Researcher: The target is an HTH LytTR-type domain-containing protein from Spirosomataceae, and the sequence we have may be only one domain of it. LytTR domains are best known for binding DNA. Target sequence: MKRIDYPDESEIIYLKGVVNYTEFHLKNGRKQVSSSTLRKHHENHSHFLRVSKSHVLNPKYIKRIDSSGSCIVVELKTGNKVQVSRRRQEVLNSYLT
The binder is a minibinder of 92 residues. Starting design: SEVLEKIKDLIIGLFLPGRKKTVDIDANGKITATAKNGAKVTATLKDDKLTVEANGVTVIFELSFMRDSDNDLEVLAVAPDVDVLREAALGN

Here is the predicted structure of the unmutated complex.
Amino acid sequence: MKRIDYPDESEIIYLKGVVNYTEFHLKNGRKQVSSSTLRKHHENHSHFLRVSKSHVLNPKYIKRIDSSGSCIVVELKTGNKVQVSRRRQEVLNSYLT
Amino acid sequence: SEVLEKIKDLIIGLFLPGRKKTVDIDANGKITATAKNGAKVTATLKDDKLTVEANGVTVIFELSFMRDSDNDLEVLAVAPDVDVLREAALGN
Repeated sequence: MKRIDYPDESEIIYLKGVVNYTEFHLKNGRKQVSSSTLRKHHENHSHFLRVSKSHVLNPKYIKRIDSSGSCIVVELKTGNKVQVSRRRQEVLNSYLT
Repeated sequence: SEVLEKIKDLIIGLFLPGRKKTVDIDANGKITATAKNGAKVTATLKDDKLTVEANGVTVIFELSFMRDSDNDLEVLAVAPDVDVLREAALGN
């Protein structure tokens, strides 16, 4: 049984939870799929920002945060946009001040 | 087996999100899954390679395994282009 070779943290743009699985969305545009939950992977990358039930963002790849609308939206350096859940807006306080 | 059950769950997560789960494992360990739209996904594990086929498209995943801190089996599936296979299976 092979040991798991997870991607380097610097390669990870964001993590997405799908049911009980985690997708690693990588810098090169590829995805890797882990059978572990988003919460477990967030524990291994504790400085990443969990902005919703399904999304954990690498702060290195945040381009800007748009709070002008009814909800906060994070734009990533890749062009992806992620809506921040109302209950998790506080996680972005250090990036809004 | 624990390995085959974990791979079955990965196939569901990768290709059948939000759909009814109709997944079967035969006596030889071949996994067949059918999405609600009728798309069939088949997977065969040999060594650490999972060969997955849908709608004429075949992708081989390299699998890595370990036990997490709770002693549960964890699987990482890596392939050059998961989205090509997902598109073939789901039609997007």
How does it sit on the target?

Modeller: It has no settled place. The model gives no placement of this design that can be trusted, so there are no contacts to read from it. This first design is the parent, and a mutant replaces it only by scoring higher. Every effect we discuss, like every structure, comes from a prediction model's interface score, and no experiment has confirmed any of it.

Researcher: Take the first mutant, L63D with F65Y. Both residues are in the binder's strand 5. One edit swaps a greasy side chain for an acid, and the other adds a hydroxyl to an aromatic ring. What happens?

Modeller: It scores below the parent, so it is expected to be a weaker binder, and the parent stays. Neither the old residues nor the new ones have a dependable contact with the target, so the contacts cannot explain the drop or divide it between the two edits.

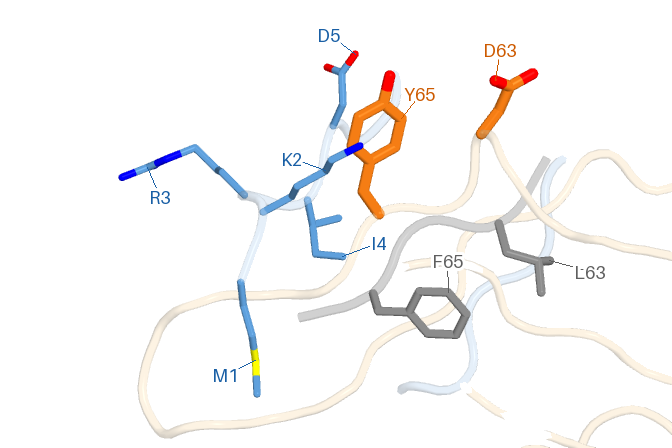
Close-up of L63D and F65Y, with the old side chains in gray, the new ones in orange and the target's M1, K2, R3, I4 and D5 in blue. Throughout, dashed lines are the polar contacts of just the one model drawn; the text counts only contacts that most of the models share.

Researcher: Next, D9E and L76E. D9 is in helix 1 and keeps its charge with a longer side chain. L76 is in strand 6 and goes from greasy to acidic.

Modeller: The score is about level with the parent's, so there is no reason to expect stronger or weaker binding. The parent is unchanged. The placement is still unsettled, so this says little about what either position prefers once the binder is docked.

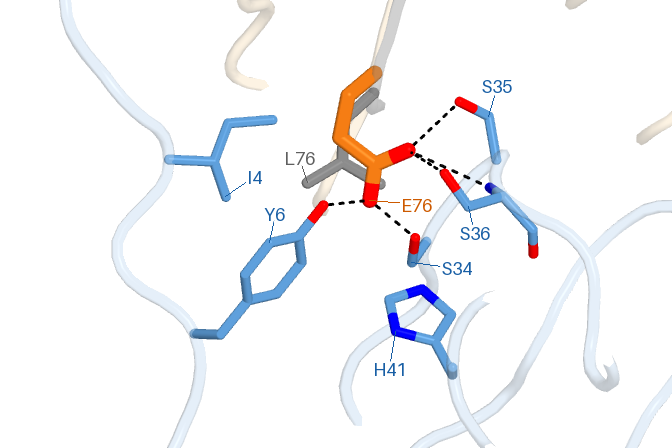
Close-up of L76E, the old binder laid onto the new pose, with the target's I4, Y6, S34, S35, S36 and H41.

Researcher: What about L14F alone? That is helix 1 again, with an aromatic ring in place of a branched greasy chain.

Modeller: Again there is no real difference in score, and L14 stays in the parent. Both side chains are hydrophobic, and neither version gives a placement firm enough to show what residue 14 touches.

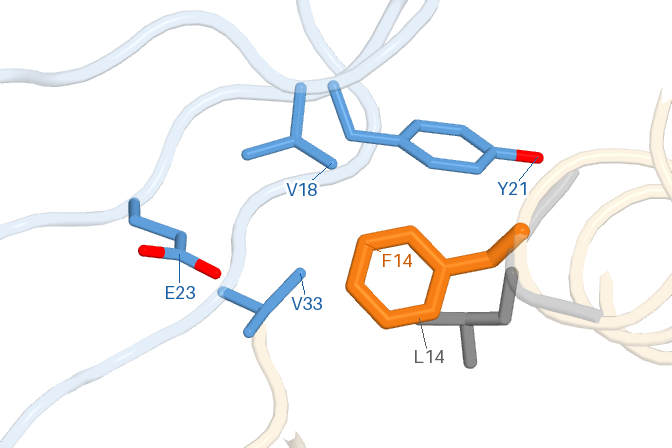
Close-up of L14F, the old binder laid onto the new pose, with the target's V18, Y21, E23 and V33.

Researcher: Now G13A with L14M, neighbours in helix 1. One adds a single methyl group, and the other trades leucine for a longer, more flexible chain.

Modeller: This mutant scores far above the parent and is expected to be a much stronger binder, so A13 and M14 are carried forward. The complex now has a confident placement. A13 rests against the target's V19 and Y21, and M14 lies against its V33. Small and flexible hydrophobic side chains plausibly suit this greasy patch, though the two edits came together and neither can claim the gain.

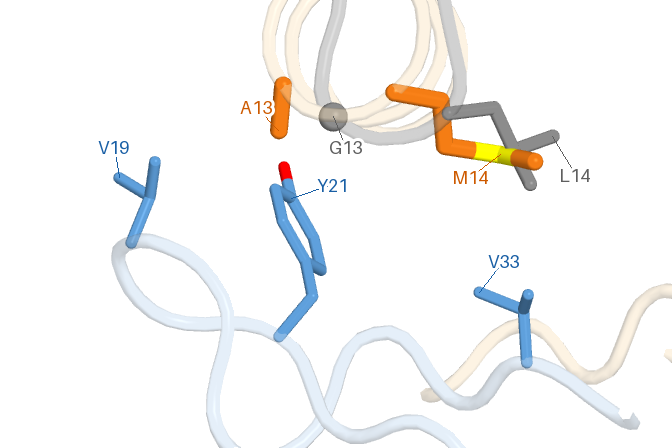
Close-up of G13A and L14M with the target's V19, Y21 and V33.

Researcher: With that parent, try S64P and D83P. S64 is in strand 5 and D83 is in helix 2. What do they do before the edit, and what does proline do instead?

Modeller: The mutant scores far below the parent, which stays. In the parent, the S64 side chain hydrogen-bonds to the backbone of the target's I4 and touches that residue, while D83 forms a salt bridge with the target's K31. With both prolines in, the confident placement is gone. Proline's side chain has neither a hydroxyl nor a charge, so it cannot replace either contact, but the pair doesn't show which loss matters more.

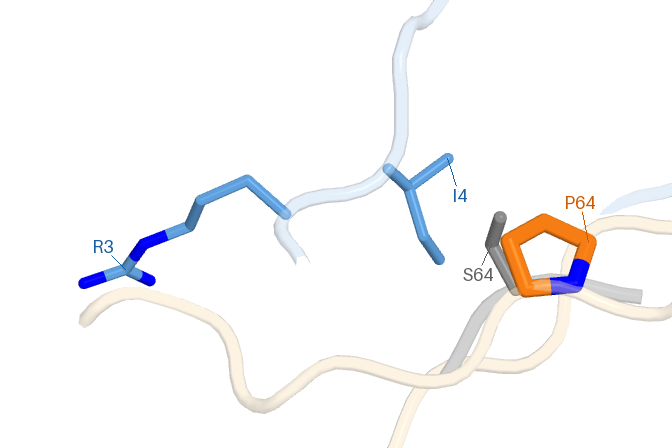
Close-up of S64P with the target's R3 and I4.

Researcher: D72S is a single edit in strand 6, an acid replaced by a small, neutral side chain. How does it do?

Modeller: It scores far below the parent and is predicted to bind much more weakly, so D72 stays. D72 forms a salt bridge with the target's K40, and S72 makes no lasting contact. The binder's D70 also loses its bridge to K40, and E74 picking one up does not make up for the change. The likely reason is charge: serine cannot pair with a lysine as aspartate does.

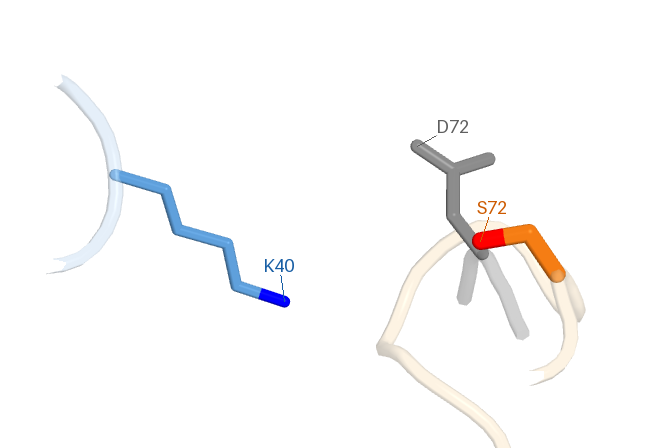
Close-up of D72S with the target's K40.

Researcher: V75H is also in strand 6. It puts a polar ring where a compact, greasy side chain was.

Modeller: The score falls far below the parent's, and V75 is kept. V75 is held through its backbone, which hydrogen-bonds to the target's S35, and with H75 the trusted placement disappears. Those bonds do not use the valine side chain, so the contacts alone don't say why histidine does so badly here.

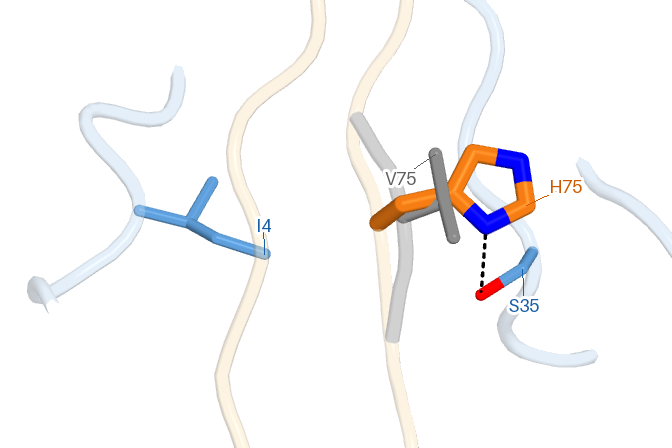
Close-up of V75H with the target's I4 and S35.

Researcher: Now four at once: D48N in a loop, E74Q and A77E in strand 6, and D83F in helix 2. Three acids lose their charge and an alanine gains one.

Modeller: This mutant also lands far below the parent, which doesn't change. In the parent, E74 hydrogen-bonds to the target's Y6, S34, S36 and H41, A77 pairs backbone to backbone with V33, and D83 bridges to K31. D48 has no lasting contact. None of this survives with confidence in the mutant. Losing the D83 charge opposite a lysine may contribute, but four edits together cannot be ranked.

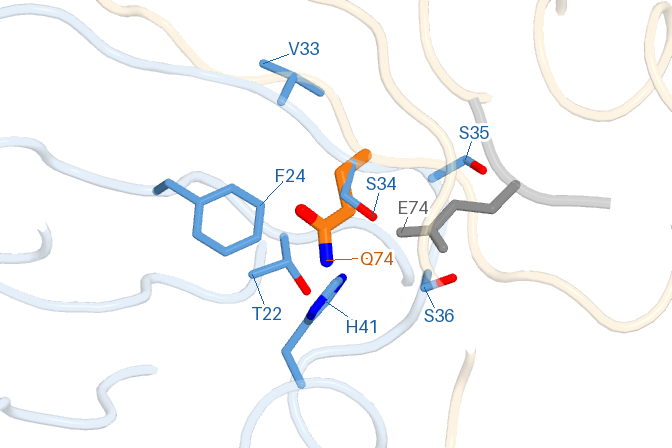
Close-up of E74Q, the variant laid onto the parent's pose, with the target's T22, F24, V33, S34, S35, S36 and H41.

Researcher: M66K is on its own in strand 5. A greasy, flexible chain becomes a long, positively charged one. What is nearby?

Modeller: The mutant scores above the parent and is expected to be a stronger binder, so K66 joins the parent. M66 lies against the target's Y6. K66 keeps that contact and adds a salt bridge with the target's D5. Opposite charges probably explain the gain, and here a single edit carries it.

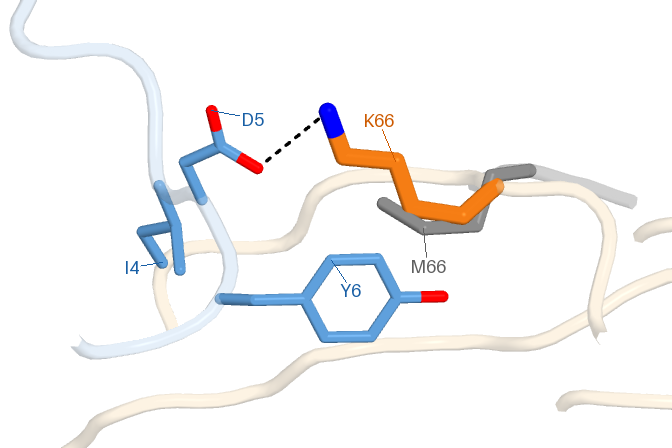
Close-up of M66K with the target's I4, D5 and Y6.

Researcher: M14Q and E62K come next. M14 goes from greasy to polar in helix 1, and E62 reverses its charge in strand 5.

Modeller: Together they score below the parent, so M14 and E62 remain. M14 sits against the target's Y21 and V33, while Q14 only grazes E23, K31 and V33. K62 still touches I4 and gains a hydrogen bond to the backbone of the target's K2. The weaker fit of a polar side chain against a greasy patch is a reasonable suspect, but the edits are not separated.

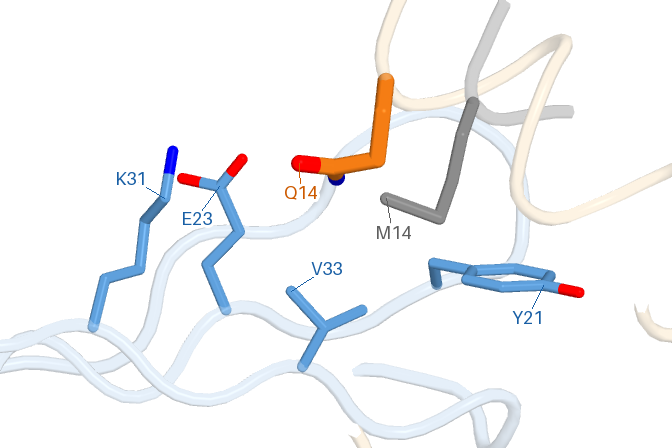
Close-up of M14Q with the target's Y21, E23, K31 and V33.

Researcher: Here is a mostly conservative set: K66R in strand 5, with D72E, L76V and A77P in strand 6. Charge is kept at two positions, a greasy chain gets shorter, and a proline enters a strand.

Modeller: The set scores far below the parent, and none of it is kept. The parent has K66 bridging to D5, D72 bridging to K40, L76 resting against D5, Y6 and S34, and A77 paired through its backbone with V33. The mutant has no placement to trust. Proline lacks the backbone N–H that strand pairing commonly uses, so A77P is a plausible culprit, though not an isolated one.

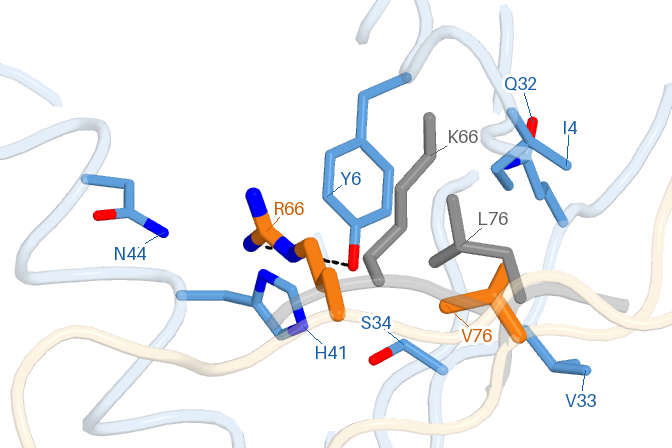
Close-up of K66R and L76V with the target's I4, Y6, Q32, V33, S34, H41 and N44.

Researcher: Another four: L63V and R67Y in strand 5, V78A in strand 6 and V82M in helix 2. What changes at the surface?

Modeller: This mutant scores above the parent, so all four edits are carried forward. The clearest new contact is M82, which lies against the target's K31 and V33, where V82 had no lasting contact. A78 keeps its touch on Q32 but loses the one V78 had with I4. V63 grazes I4 just as L63 did, and Y67 has no contact that lasts. A longer hydrophobic chain reaching the target may be what helps, but the gain belongs to the set.

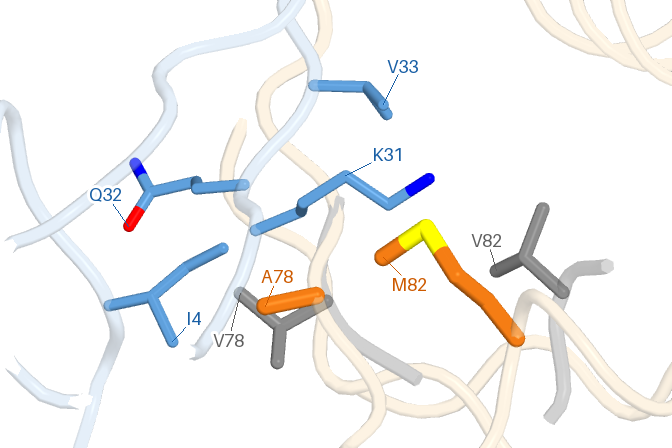
Close-up of V78A and V82M with the target's I4, K31, Q32 and V33.

Researcher: From there, E74Q and A78K in strand 6, P80H in a loop and M82R in helix 2. That removes one negative charge and adds two positive ones, plus a histidine.

Modeller: It scores far below the parent, which holds. The binder shifts on the target. Q74 still bonds to S35 and S36 but loses Y6, S34 and H41. K78 stays near Q32, H80 only brushes R30, and R82 leaves K31 and V33 for G29. Elsewhere, D48's salt bridge with R3 is lost. Extra positive charge beside the target's K31 and R30 is a likely burden, but no single edit can be blamed.

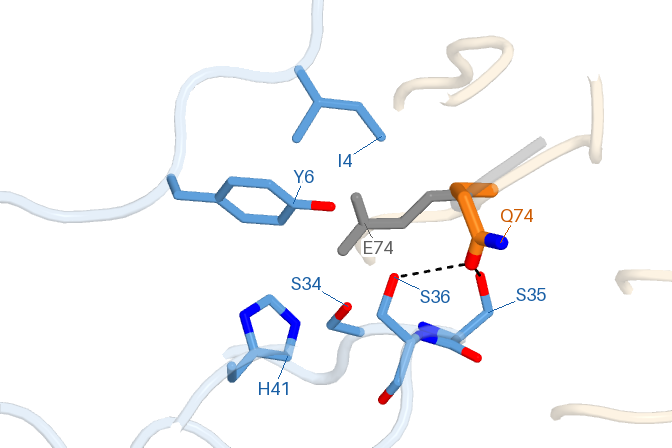
Close-up of E74Q with the target's I4, Y6, S34, S35, S36 and H41.

Researcher: R86I is a lone edit in helix 2, from a charged chain to a greasy one.

Modeller: There is little to separate it from the parent, and R86 stays. R86 just reaches the target's Y21, and I86 just reaches K31. With so light a contact either way, the side chain here seems to matter little.

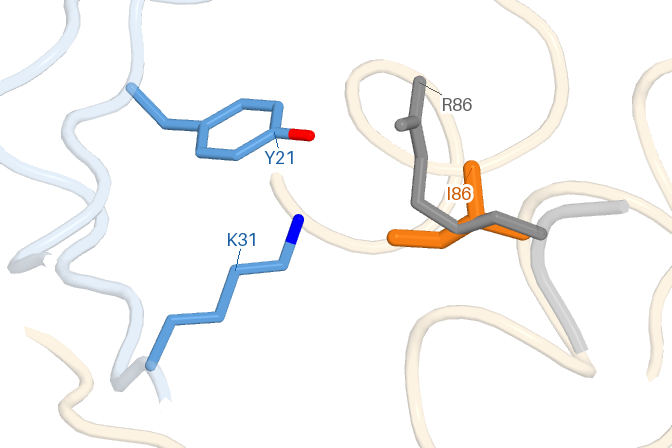
Close-up of R86I with the target's Y21 and K31.

Researcher: K6W and A78V? Helix 1 gets a large aromatic residue, and strand 6 gets its original valine back.

Modeller: The pair scores far below the parent and is expected to be a much weaker binder, so K6 and A78 stay. The contacts don't explain it. W6 rests more fully against the target's S35 than K6 did, and V78 regains I4 while keeping Q32. An earlier parent carried V78 and was placed confidently, which throws some suspicion on W6, but neither edit is tested alone.

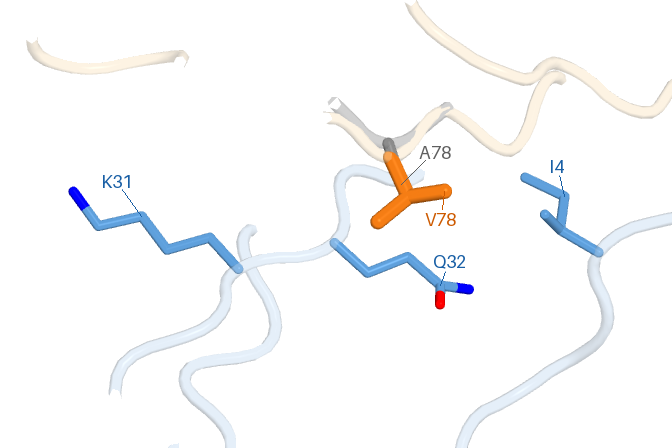
Close-up of A78V with the target's I4, K31 and Q32.

Researcher: D68Q, in strand 5, removes an acid but keeps a polar side chain. Does the charge matter there?

Modeller: Not noticeably: the score matches the parent's, and D68 is retained. D68 forms a salt bridge with the target's K40, whereas Q68 hydrogen-bonds to Y6. The bridge from D70 to K40 goes as well. The new hydrogen bond may offset part of that loss.

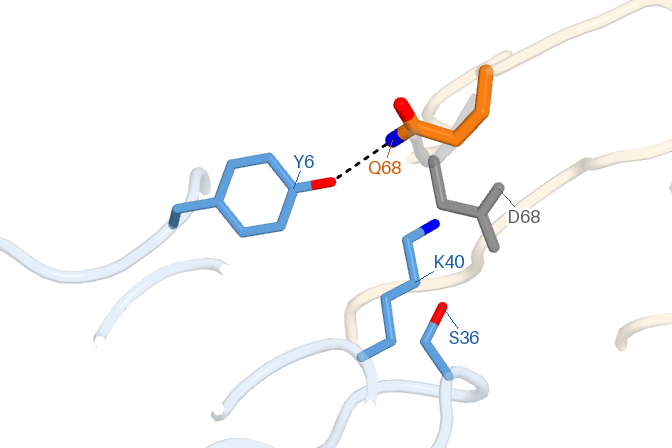
Close-up of D68Q with the target's Y6, S36 and K40.

Researcher: One more: A13F in helix 1, L76K and A77P in strand 6, and R86E in helix 2.

Modeller: The mutant scores far below the parent, and all four edits are dropped. The binder takes a different pose. F13 touches more of the target than A13 did, reaching V18, V19, Y21 and V33. K76, however, loses L76's contacts with I4, D5, Y6 and S34, and P77 loses the backbone pairing with V33. Those losses probably outweigh what the ring gains, though the set leaves their shares unknown.

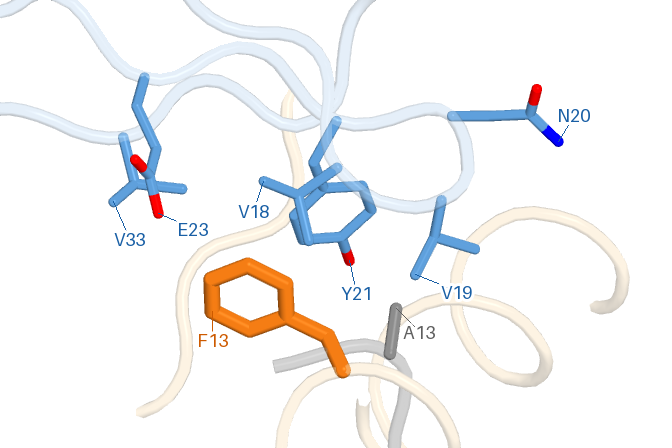
Close-up of A13F with the target's V18, V19, N20, Y21, E23 and V33.

Researcher: So which design is the overall best, and what does this target want from a binder?

Modeller: The best is the parent that carries G13A, L14M, M66K, L63V, R67Y, V78A and V82M. It scores far above the start. Final design: SEVLEKIKDLIIAMFLPGRKKTVDIDANGKITATAKNGAKVTATLKDDKLTVEANGVTVIFEVSFKYDSDNDLEVLAAAPDMDVLREAALGN

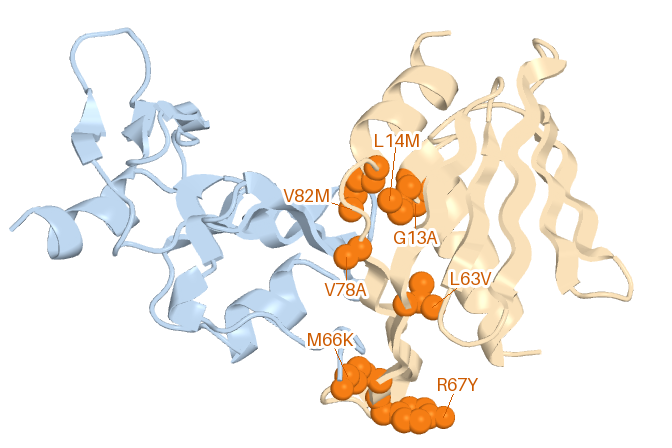
The whole final complex, target in pale blue and binder in pale orange, with the side chains that differ from the start as orange spheres.

Modeller: The predictions favor matching charge at two places. The target's K40 wants an acid, and D72 is the clearest case because D72S alone costs so much; D68 can become glutamine without harm. The target's D5 wants a positive chain, which K66 supplies.

They also favor hydrophobic side chains against Y21, K31 and V33, where M14 and M82 lie, with small A13 beside V19 and Y21. Polar or charged replacements at 14 and 82 appear only in weaker sets, so that lesson is likely rather than proven.

Along strand 6, keep V75, since histidine alone ruins the prediction. Keep E74 for its hydrogen bonds, L76 for its contacts around Y6, and A77 for its pairing with V33. Proline or glutamate at 77 appears only in failing sets, always with other edits. The same caution covers S64, which holds I4, and D83, which bridges to K31. Position 86 looks free to vary, and a bulky ring at position 6 is best avoided until it is tested alone.